# A minibinder for a putative positive regulator from Nannocystaceae

The target is a putative positive regulator from Nannocystaceae, or possibly one domain of it.

Target sequence: MSIDDLNQRLTALEESLAAAAAGTFQPIRVDHDDALAAVEYGVNIVMQDLNEEIDRATKNERELQAKLEEITAQKELIQRQRETILKLSTPVLQLWDHILVMPIIGVLDSDRANDVSDRLLQMIHSGSVRFVLLDVTGIELVDTDTAAHLTRVVQAARLLGVQCMLTGVQPAVALTMVSLGLDISEVQTHRNLKQGLTACLQSMGDIE

Starting binder: SKFESIIDKIVFLYEQYLALVINKDSKEVLREKLSPYFSEEEIDRLWEAFKRAREEGGNLIEFFRQ

The two are predicted to dock like this:
């Protein structure tokens, strides 16, 4: 091997390492079987490992960016759904002297249950209310937190001198509440609004 | 009156209110349902009361004490 061959190999090593410092990991051709070839092979192993690591990092970065875009879109959708739910507030109706009715329709999640409770207690505080009928005929789903929240609202209304009742509890909802282990035996219920309203009017002496 | 009791009248009107909220019934649909029981003037007043009640709640007693 000539001195020119040795210098060319050293130059190739220097150029490969300089390119690696700039972020380019290219292997060197190994044409000999001498002590310098061991160094050339060692450099190639490092370059291959670095290229593999860069490829993995690039792939992971693309996957994270795609997931971030997906999460951002999901957050925007959830926010619009929340704003729509807040526009569908649960109005309170006064159907008779001292009697309020709150029709609850659709899904009763924790946010809606909190809104119902706040609105109800505010009206009890500000008015001459003796009975509240929570009409749940239109409720499809009740979870543990929502059922407990409704129970607390009924109990709080009782402390304020108001009799709060449920009407229209569907069989599936009743079974769900029992399966969750909630003690609703203290909560007065009626099969439908007519029966609840009849009981209220009888209690006030307005009928019979 | 066309109702057997005040309770039946209250329940009937409440159910029409629910139908308006759930099904978004038009004024014409509501008029068809109420015309056997109420005058056109009463129906117009009920329509406005139901629309207001849907937005902010309300008192419907005046329609029951006839």
């Amino acid at each position: 091997m000539s001195i020119d061959d040795l210098n060319q190999r050293l130059t190739a090593l220097e150029e490969s390492l300089a390119a690696a410092a700039a972020g380019t990991f290219q292997p060197i051709r190994v044409d000999h079987d001498d002590a310098l070839a061991a160094v050339e092979y060692g450099v190639n192993i490092v370059m291959q490992d670095l290229n593999e690591e860069i490829d993995r990092a690039t792939k992971n970065e693309r996957e994270l960016q795609a997931k971030l875009e997906e999460i951002t879109a999901q957050k925007e959708l959830i926010q619009r759904q929340r704003e729509t739910i807040l526009k569908l507030s649960t109005p309170v109706l006064q159907l008779w002297d001292h009697i309020l009715v709150m029709p609850i329709i659709g899904v009763l999640d924790s946010d809606r249950a909190n809104d119902v409770s706040d609105r109800l207690l505010q009206m009890i505080h500000s008015g001459s209310v003796r009975f509240v009928l929570l009409d749940v005929t239109g409720i499809e789903l009740v979870d543990t937190d929502t059922a407990a929240h409704l129970t607390r609202v009924v109990q709080a209304a009782r402390l304020l001198g108001v009799q709060c009742m449920l009407t229209g509890v569907q069989p599936a909802v009743a079974l769900t509440m029992v399966s969750l282990g909630l003690d609703i035996s203290e909560v007065q219920t009626h099969r439908n609004l007519k029966q609840g309203l009849t009981a209220c009017l009888q209690s006030m002496g307005d009928i019979e | 009156s066309k109702f057997e009791s005040i309770i039946d009248k209250i329940v009937f009107l409440y159910e029409q209110y629910l139908a308006l909220v759930i099904n978004k019934d038009s004024k014409e649909v509501l008029r068809e349902k109420l015309s056997p029981y109420f005058s056109e003037e009463e129906i117009d007043r009920l329509w406005e009361a139901f629309k207001r009640a849907r937005e902010e709640g309300g008192n419907l007693i005046e329609f029951f004490r006839q």

All structures and binding outcomes here are computed predictions, not laboratory measurements.

## Helix 1 and the loop before helix 4

With D8E+Y14F, the binder is predicted to grip the target less well than the starting design. In helix 1, E8 keeps the salt bridge to target K194. F14 stays among the target's L93, V101 and L193, but without a hydroxyl it cannot hydrogen-bond to target D135. That lost bond is a plausible cause, though the changes are not tested separately.

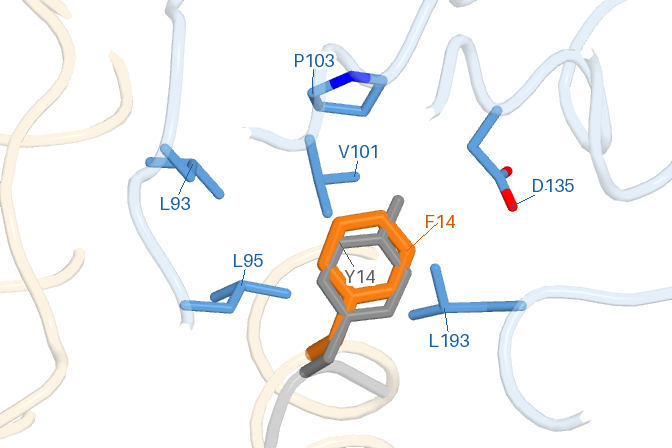
Y14F beside target L93, L95, V101, P103, D135 and L193, with the old side chain gray, the new one orange and target residues blue. The close-ups each come from a single predicted structure, whose polar contacts are dashed; only those that persist from model to model count as bonds in the text.

With Y14F+N59K+R65K introduced, predicted affinity falls. In helix 4, K65 preserves the salt bridge to target D97, while in the loop K59 touches target Q94 without asparagine's hydrogen bond. The bond to target D135 is missing again, strengthening the suspicion that the binder's tyrosine hydroxyl matters.

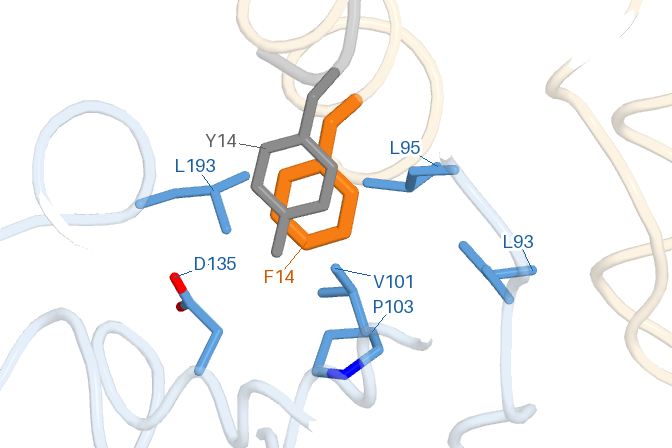
Y14F with target L93, L95, V101, P103, D135 and L193.

The G57A+L60Q pair seems to hurt predicted binding badly. Binder A57, like the glycine, only grazes the target. The backbone hydrogen bonds from binder positions 58 and 60 to target Q94 both disappear. A less flexible residue at 57 or a polar one at 60 could unsettle this loop's pairing with the target strand.

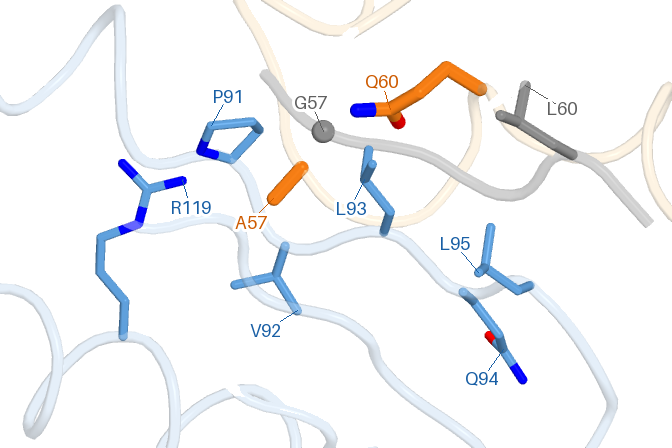
G57A and L60Q near target P91, V92, L93, Q94, L95 and R119.

## Helices 1 and 4

Candidate Y17F+F64V outperforms the starting design in the prediction and becomes the running best. Binder F17 keeps target L93 and adds P91, a nonpolar patch that may suit a ring without a hydroxyl. The smaller V64 rests against target W96 instead of L95, which binder L60 now reaches. Either change could supply the gain, and both are carried forward.

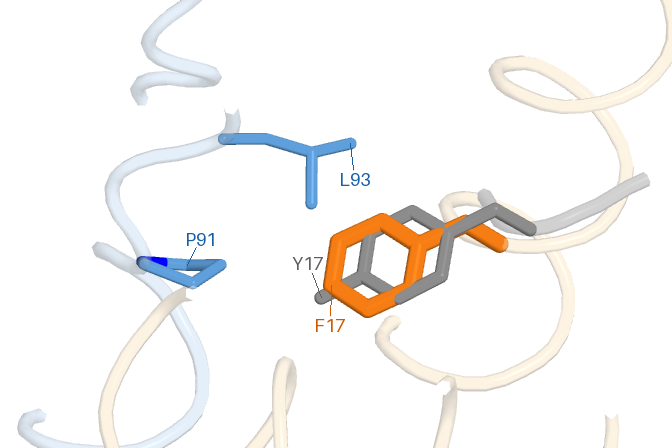
Y17F next to target P91 and L93.

With I7K+E56F, the modelled grip is weaker than that of the running best. Binder I7 lies against target K194, T198 and L201. Lysine gains a hydrogen bond to T198 but leaves L201 and brings positive charge near K194. In the loop, F56 loses the hydrogen bond to target R119 that involved the backbone. Either substitution could be costly.

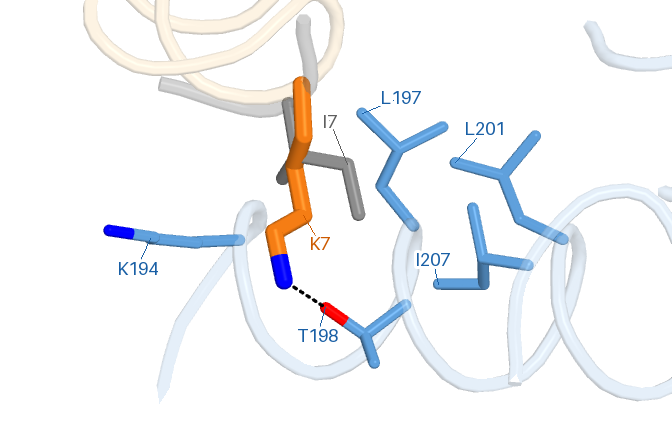
I7K among target K194, L197, T198, L201 and I207.

With I7V+E56Q+R65Q introduced, computed affinity holds steady. Binder V7 retains only target K194, Q56 loses its hold on target R119, and Q65 keeps target W96 but gives up the D97 salt bridge. These lost contacts appear dispensable, which makes lysine's charge or phenylalanine's bulk a likelier problem in the previous candidate.

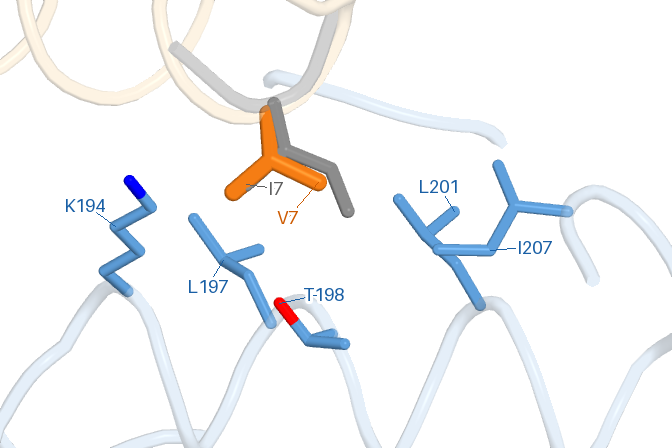
I7V among target K194, L197, T198, L201 and I207.

## The loop and the start of helix 1

The G58W+N59T changes seem to hurt predicted binding. Binder W58 preserves the backbone bonds to target V92 and Q94 and adds contact with L93, while T59 only brushes Q94. Elsewhere, binder Y14 and I61 lose target L95, so fitting a large ring into the loop may disturb neighboring packing.

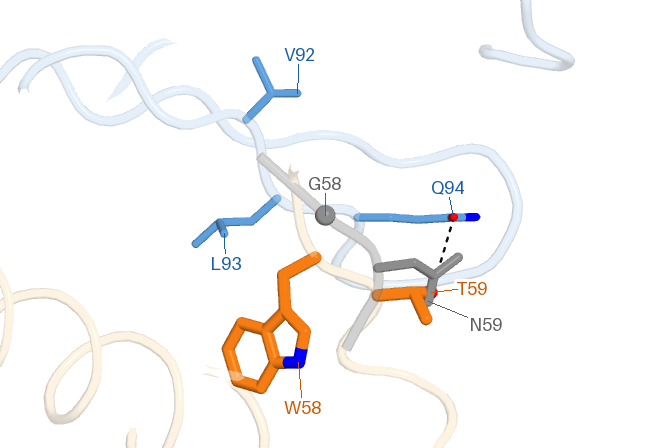
G58W and N59T alongside target V92, L93 and Q94.

Candidate I7F+I10W+E55M is predicted to fall far short of the running best. Binder W10 reaches further than isoleucine, adding target V101, L193 and a hydrogen bond to the L95 backbone. F7 trades target T198 for L197, M55 remains marginal, and binder R65 loses target W96. The added contacts do not explain the drop, though the enlarged side chains may crowd helix 1.

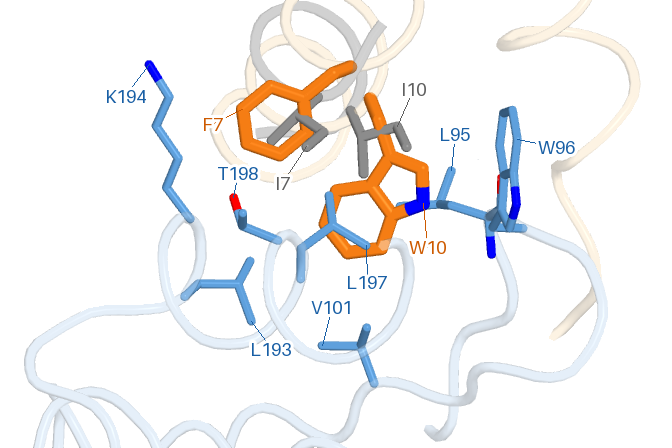
I10W and I7F against target L95, W96, V101, L193, K194, L197 and T198.

## Charged side chains

With D8S+K24M, the binder is expected to grip about as well as the running best. Serine gives up the salt bridge to target K194, and binder loop position 24 has no lasting contact either way. The bridge apparently adds little, as is common where water competes for the charges.

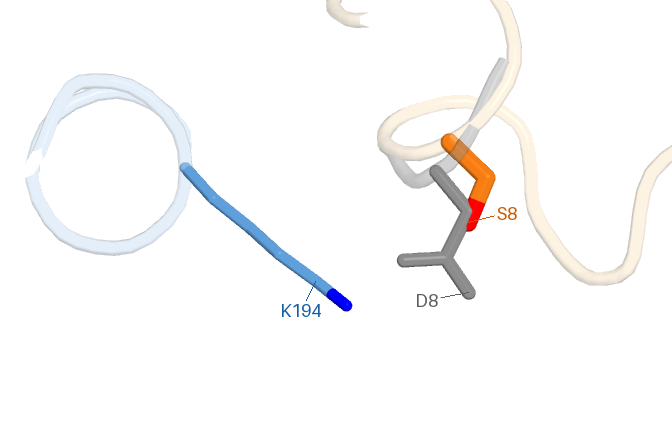
D8S beside target K194.

With K24E+R54K+E55K introduced, predicted affinity is essentially unchanged. In helix 3, R54 lies against target L88, whereas K54 merely skims P91. Binder K55 loses a faint contact with target K87, and E24 stays clear of the target. Even charge reversals seem tolerated at these peripheral positions.

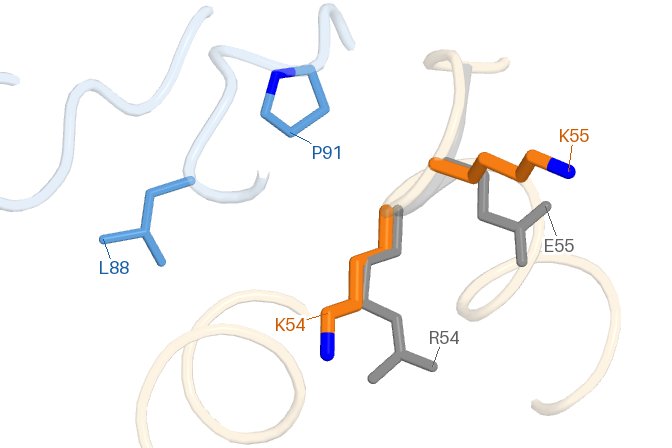
R54K and E55K near target L88 and P91.

## The flanks of the interface

The L18M+N59Q changes appear to weaken modelled binding. In helix 1, M18 keeps target P103 and extends to I105. Binder Q59 still touches target Q94, but nearby I61 loses Q94 and L95. The longer side chains may shift the fit, though the contacts do not single out either one.

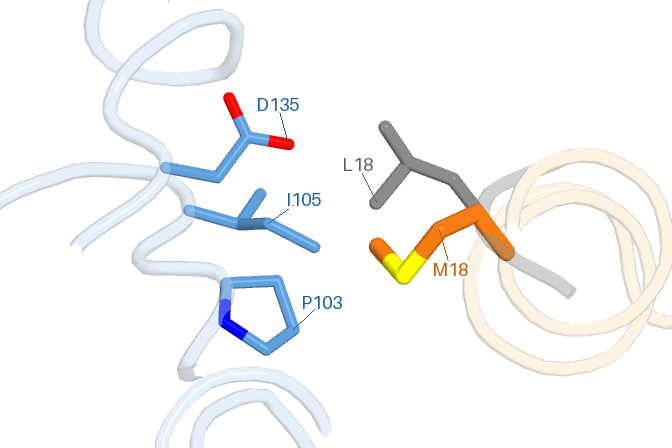
L18M with target P103, I105 and D135.

Candidate I6K+A53P trails the running best by a wide predicted margin. Binder K6 still meets target W96, but puts a charged group where isoleucine offered a purely nonpolar surface. Proline lacks a backbone NH and may distort helix 3 at position 53, which would fit the loss of binder G58's hydrogen bond to target V92.

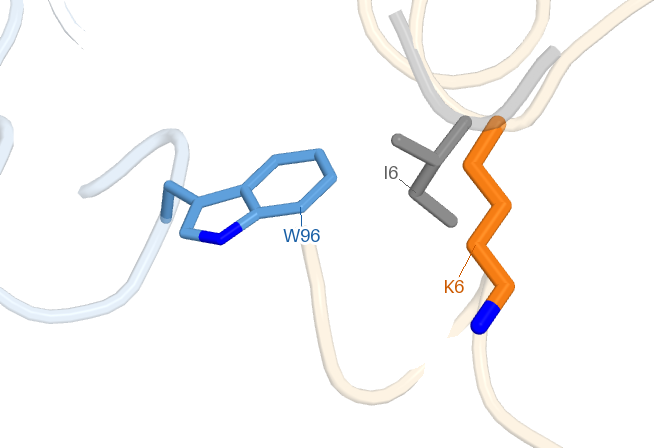
I6K against target W96.

With K24E+N59T, the predicted grip stays about the same. Binder E24 just reaches target R82 and T59 keeps contact with target Q94, although binder L60 and I61 lose target L95. Threonine is tolerated here, which points to G58W as the likelier liability in the earlier G58W+N59T candidate.

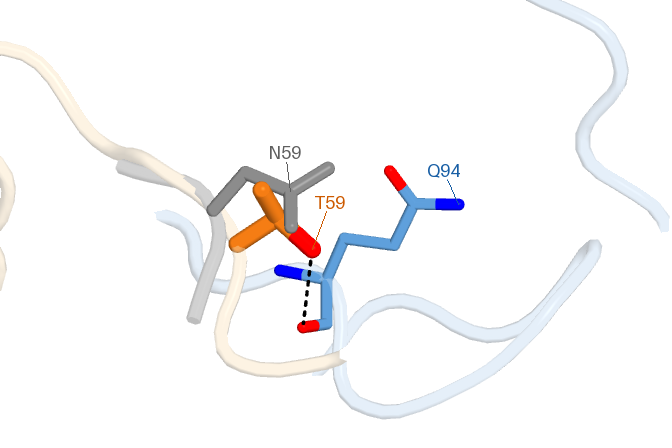
N59T beside target Q94.

## The surface around target L93 and L95

With Y14I+L60Q introduced, computed affinity falls steeply, and the binder has no reliable placement on the target. In the running best, Y14 and L60 both cover target L93 and L95, and Y14 bonds to target D135. New contacts cannot be read, but removing the ring and making position 60 polar plausibly strips away central packing.

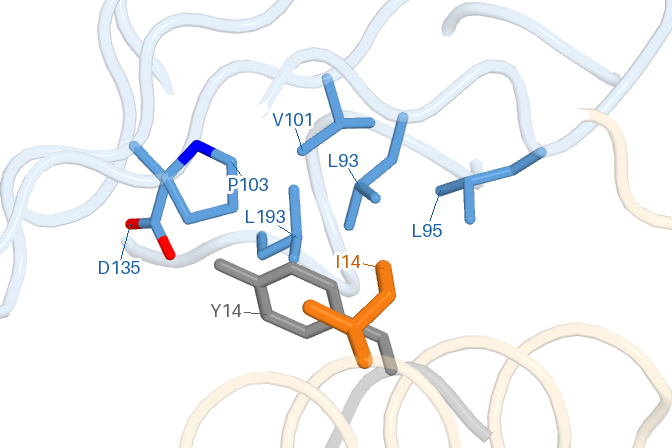
Y14I with target L93, L95, V101, P103, D135 and L193.

The D8Y+Y14H changes seem to do severe harm to predicted binding. Binder Y8 replaces the salt bridge to target K194 with a hydrogen bond and packing. The shorter H14 retains target V101, P103 and L193 but loses L93, L95 and D135. Since serine is tolerated at 8, histidine is the stronger suspect, although tyrosine's bulk at 8 could contribute.

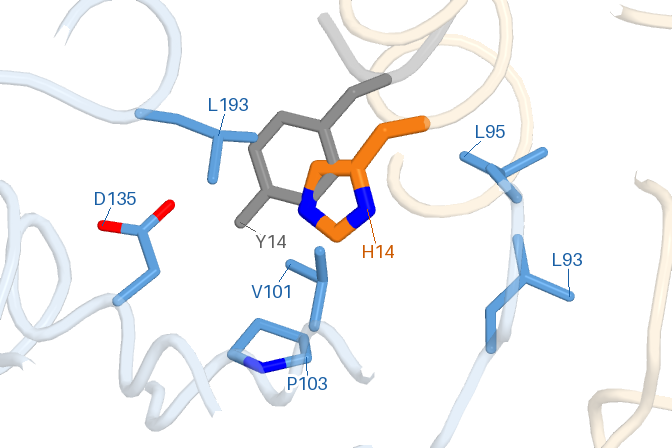
Y14H with target L93, L95, V101, P103, D135 and L193.

Candidate I10T+E56Q underperforms the running best in the prediction. Binder T10 keeps target L95 and L197 but loses W96, as does binder R65. Q56 again lets go of target R119. That change was part of a neutral candidate, so the likelier cost is a smaller, polar residue in the hydrophobic site at 10.

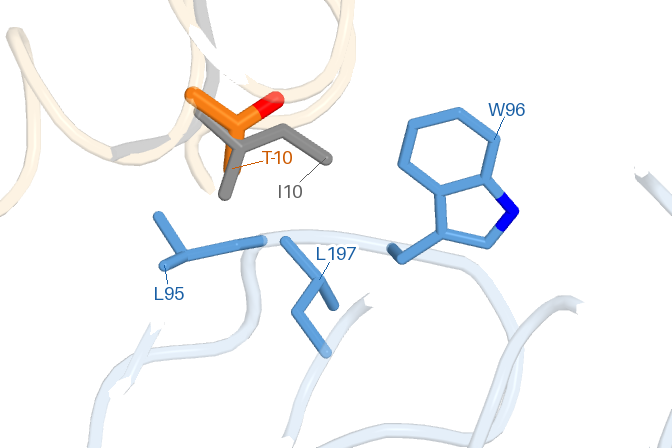
I10T among target L95, W96 and L197.

With A49V+E55Y+L60I, the binder is predicted to grip the target better, and all three changes are kept. Binder I60 preserves leucine's contacts with target L93 and L95 and its backbone bond to Q94. In helix 3, V49 lightly touches target L93 and A53 gains a backbone bond to target V92. Y55 adds a hydrogen bond to target R119 involving the backbone. The loop may be better seated, but no single change can take the credit.

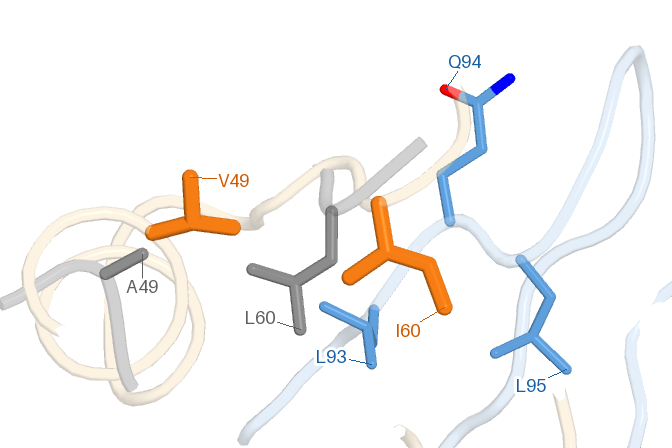
L60I and A49V near target L93, Q94 and L95.

## What this target wants from a binder

The best design overall carries Y17F+A49V+E55Y+L60I+F64V. It has a confidently modelled interface and is predicted to bind far better than the starting design.

Final binder: SKFESIIDKIVFLYEQFLALVINKDSKEVLREKLSPYFSEEEIDRLWEVFKRARYEGGNIIEFVRQ

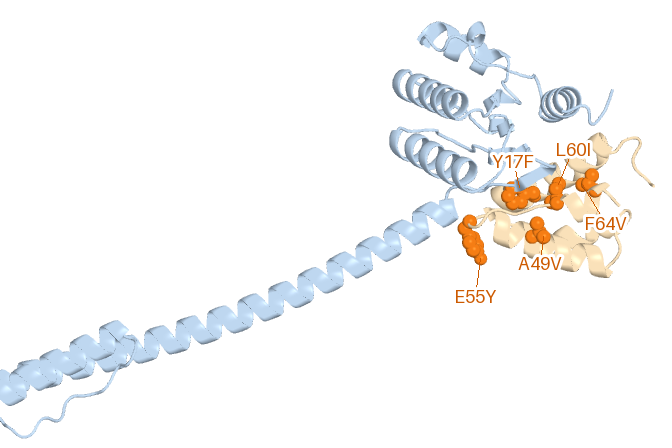
The whole final complex, with the target pale blue, the binder pale orange and side chains that differ from the start as orange spheres.

The predictions favor a hydrophobic face on binder helix 1: isoleucine at 6 and 10 against target W96, a modest aliphatic residue at 7, and phenylalanine at 17 against target P91 and L93. At 14 they favor tyrosine, whose ring fits a nonpolar site while its hydroxyl reaches target D135. Every candidate replacing it fares worse, though always alongside other changes.

They also favor a loop that pairs its backbone with target V92 and Q94, with glycines at 57 and 58 and leucine or isoleucine at 60. Valines at 49 and 64 and tyrosine at 55 belong to improved combinations, without individual proof. The salt bridges from binder positions 8 and 65 appear optional, and position 24 is permissive.

On this evidence, avoid lysine at binder positions 6 and 7, threonine or tryptophan at 10, proline at 53, tryptophan at 58 and glutamine at 60. Each warning is an inference from combined changes, and together they suggest that preserving nonpolar fit and backbone pairing matters more than adding contacts.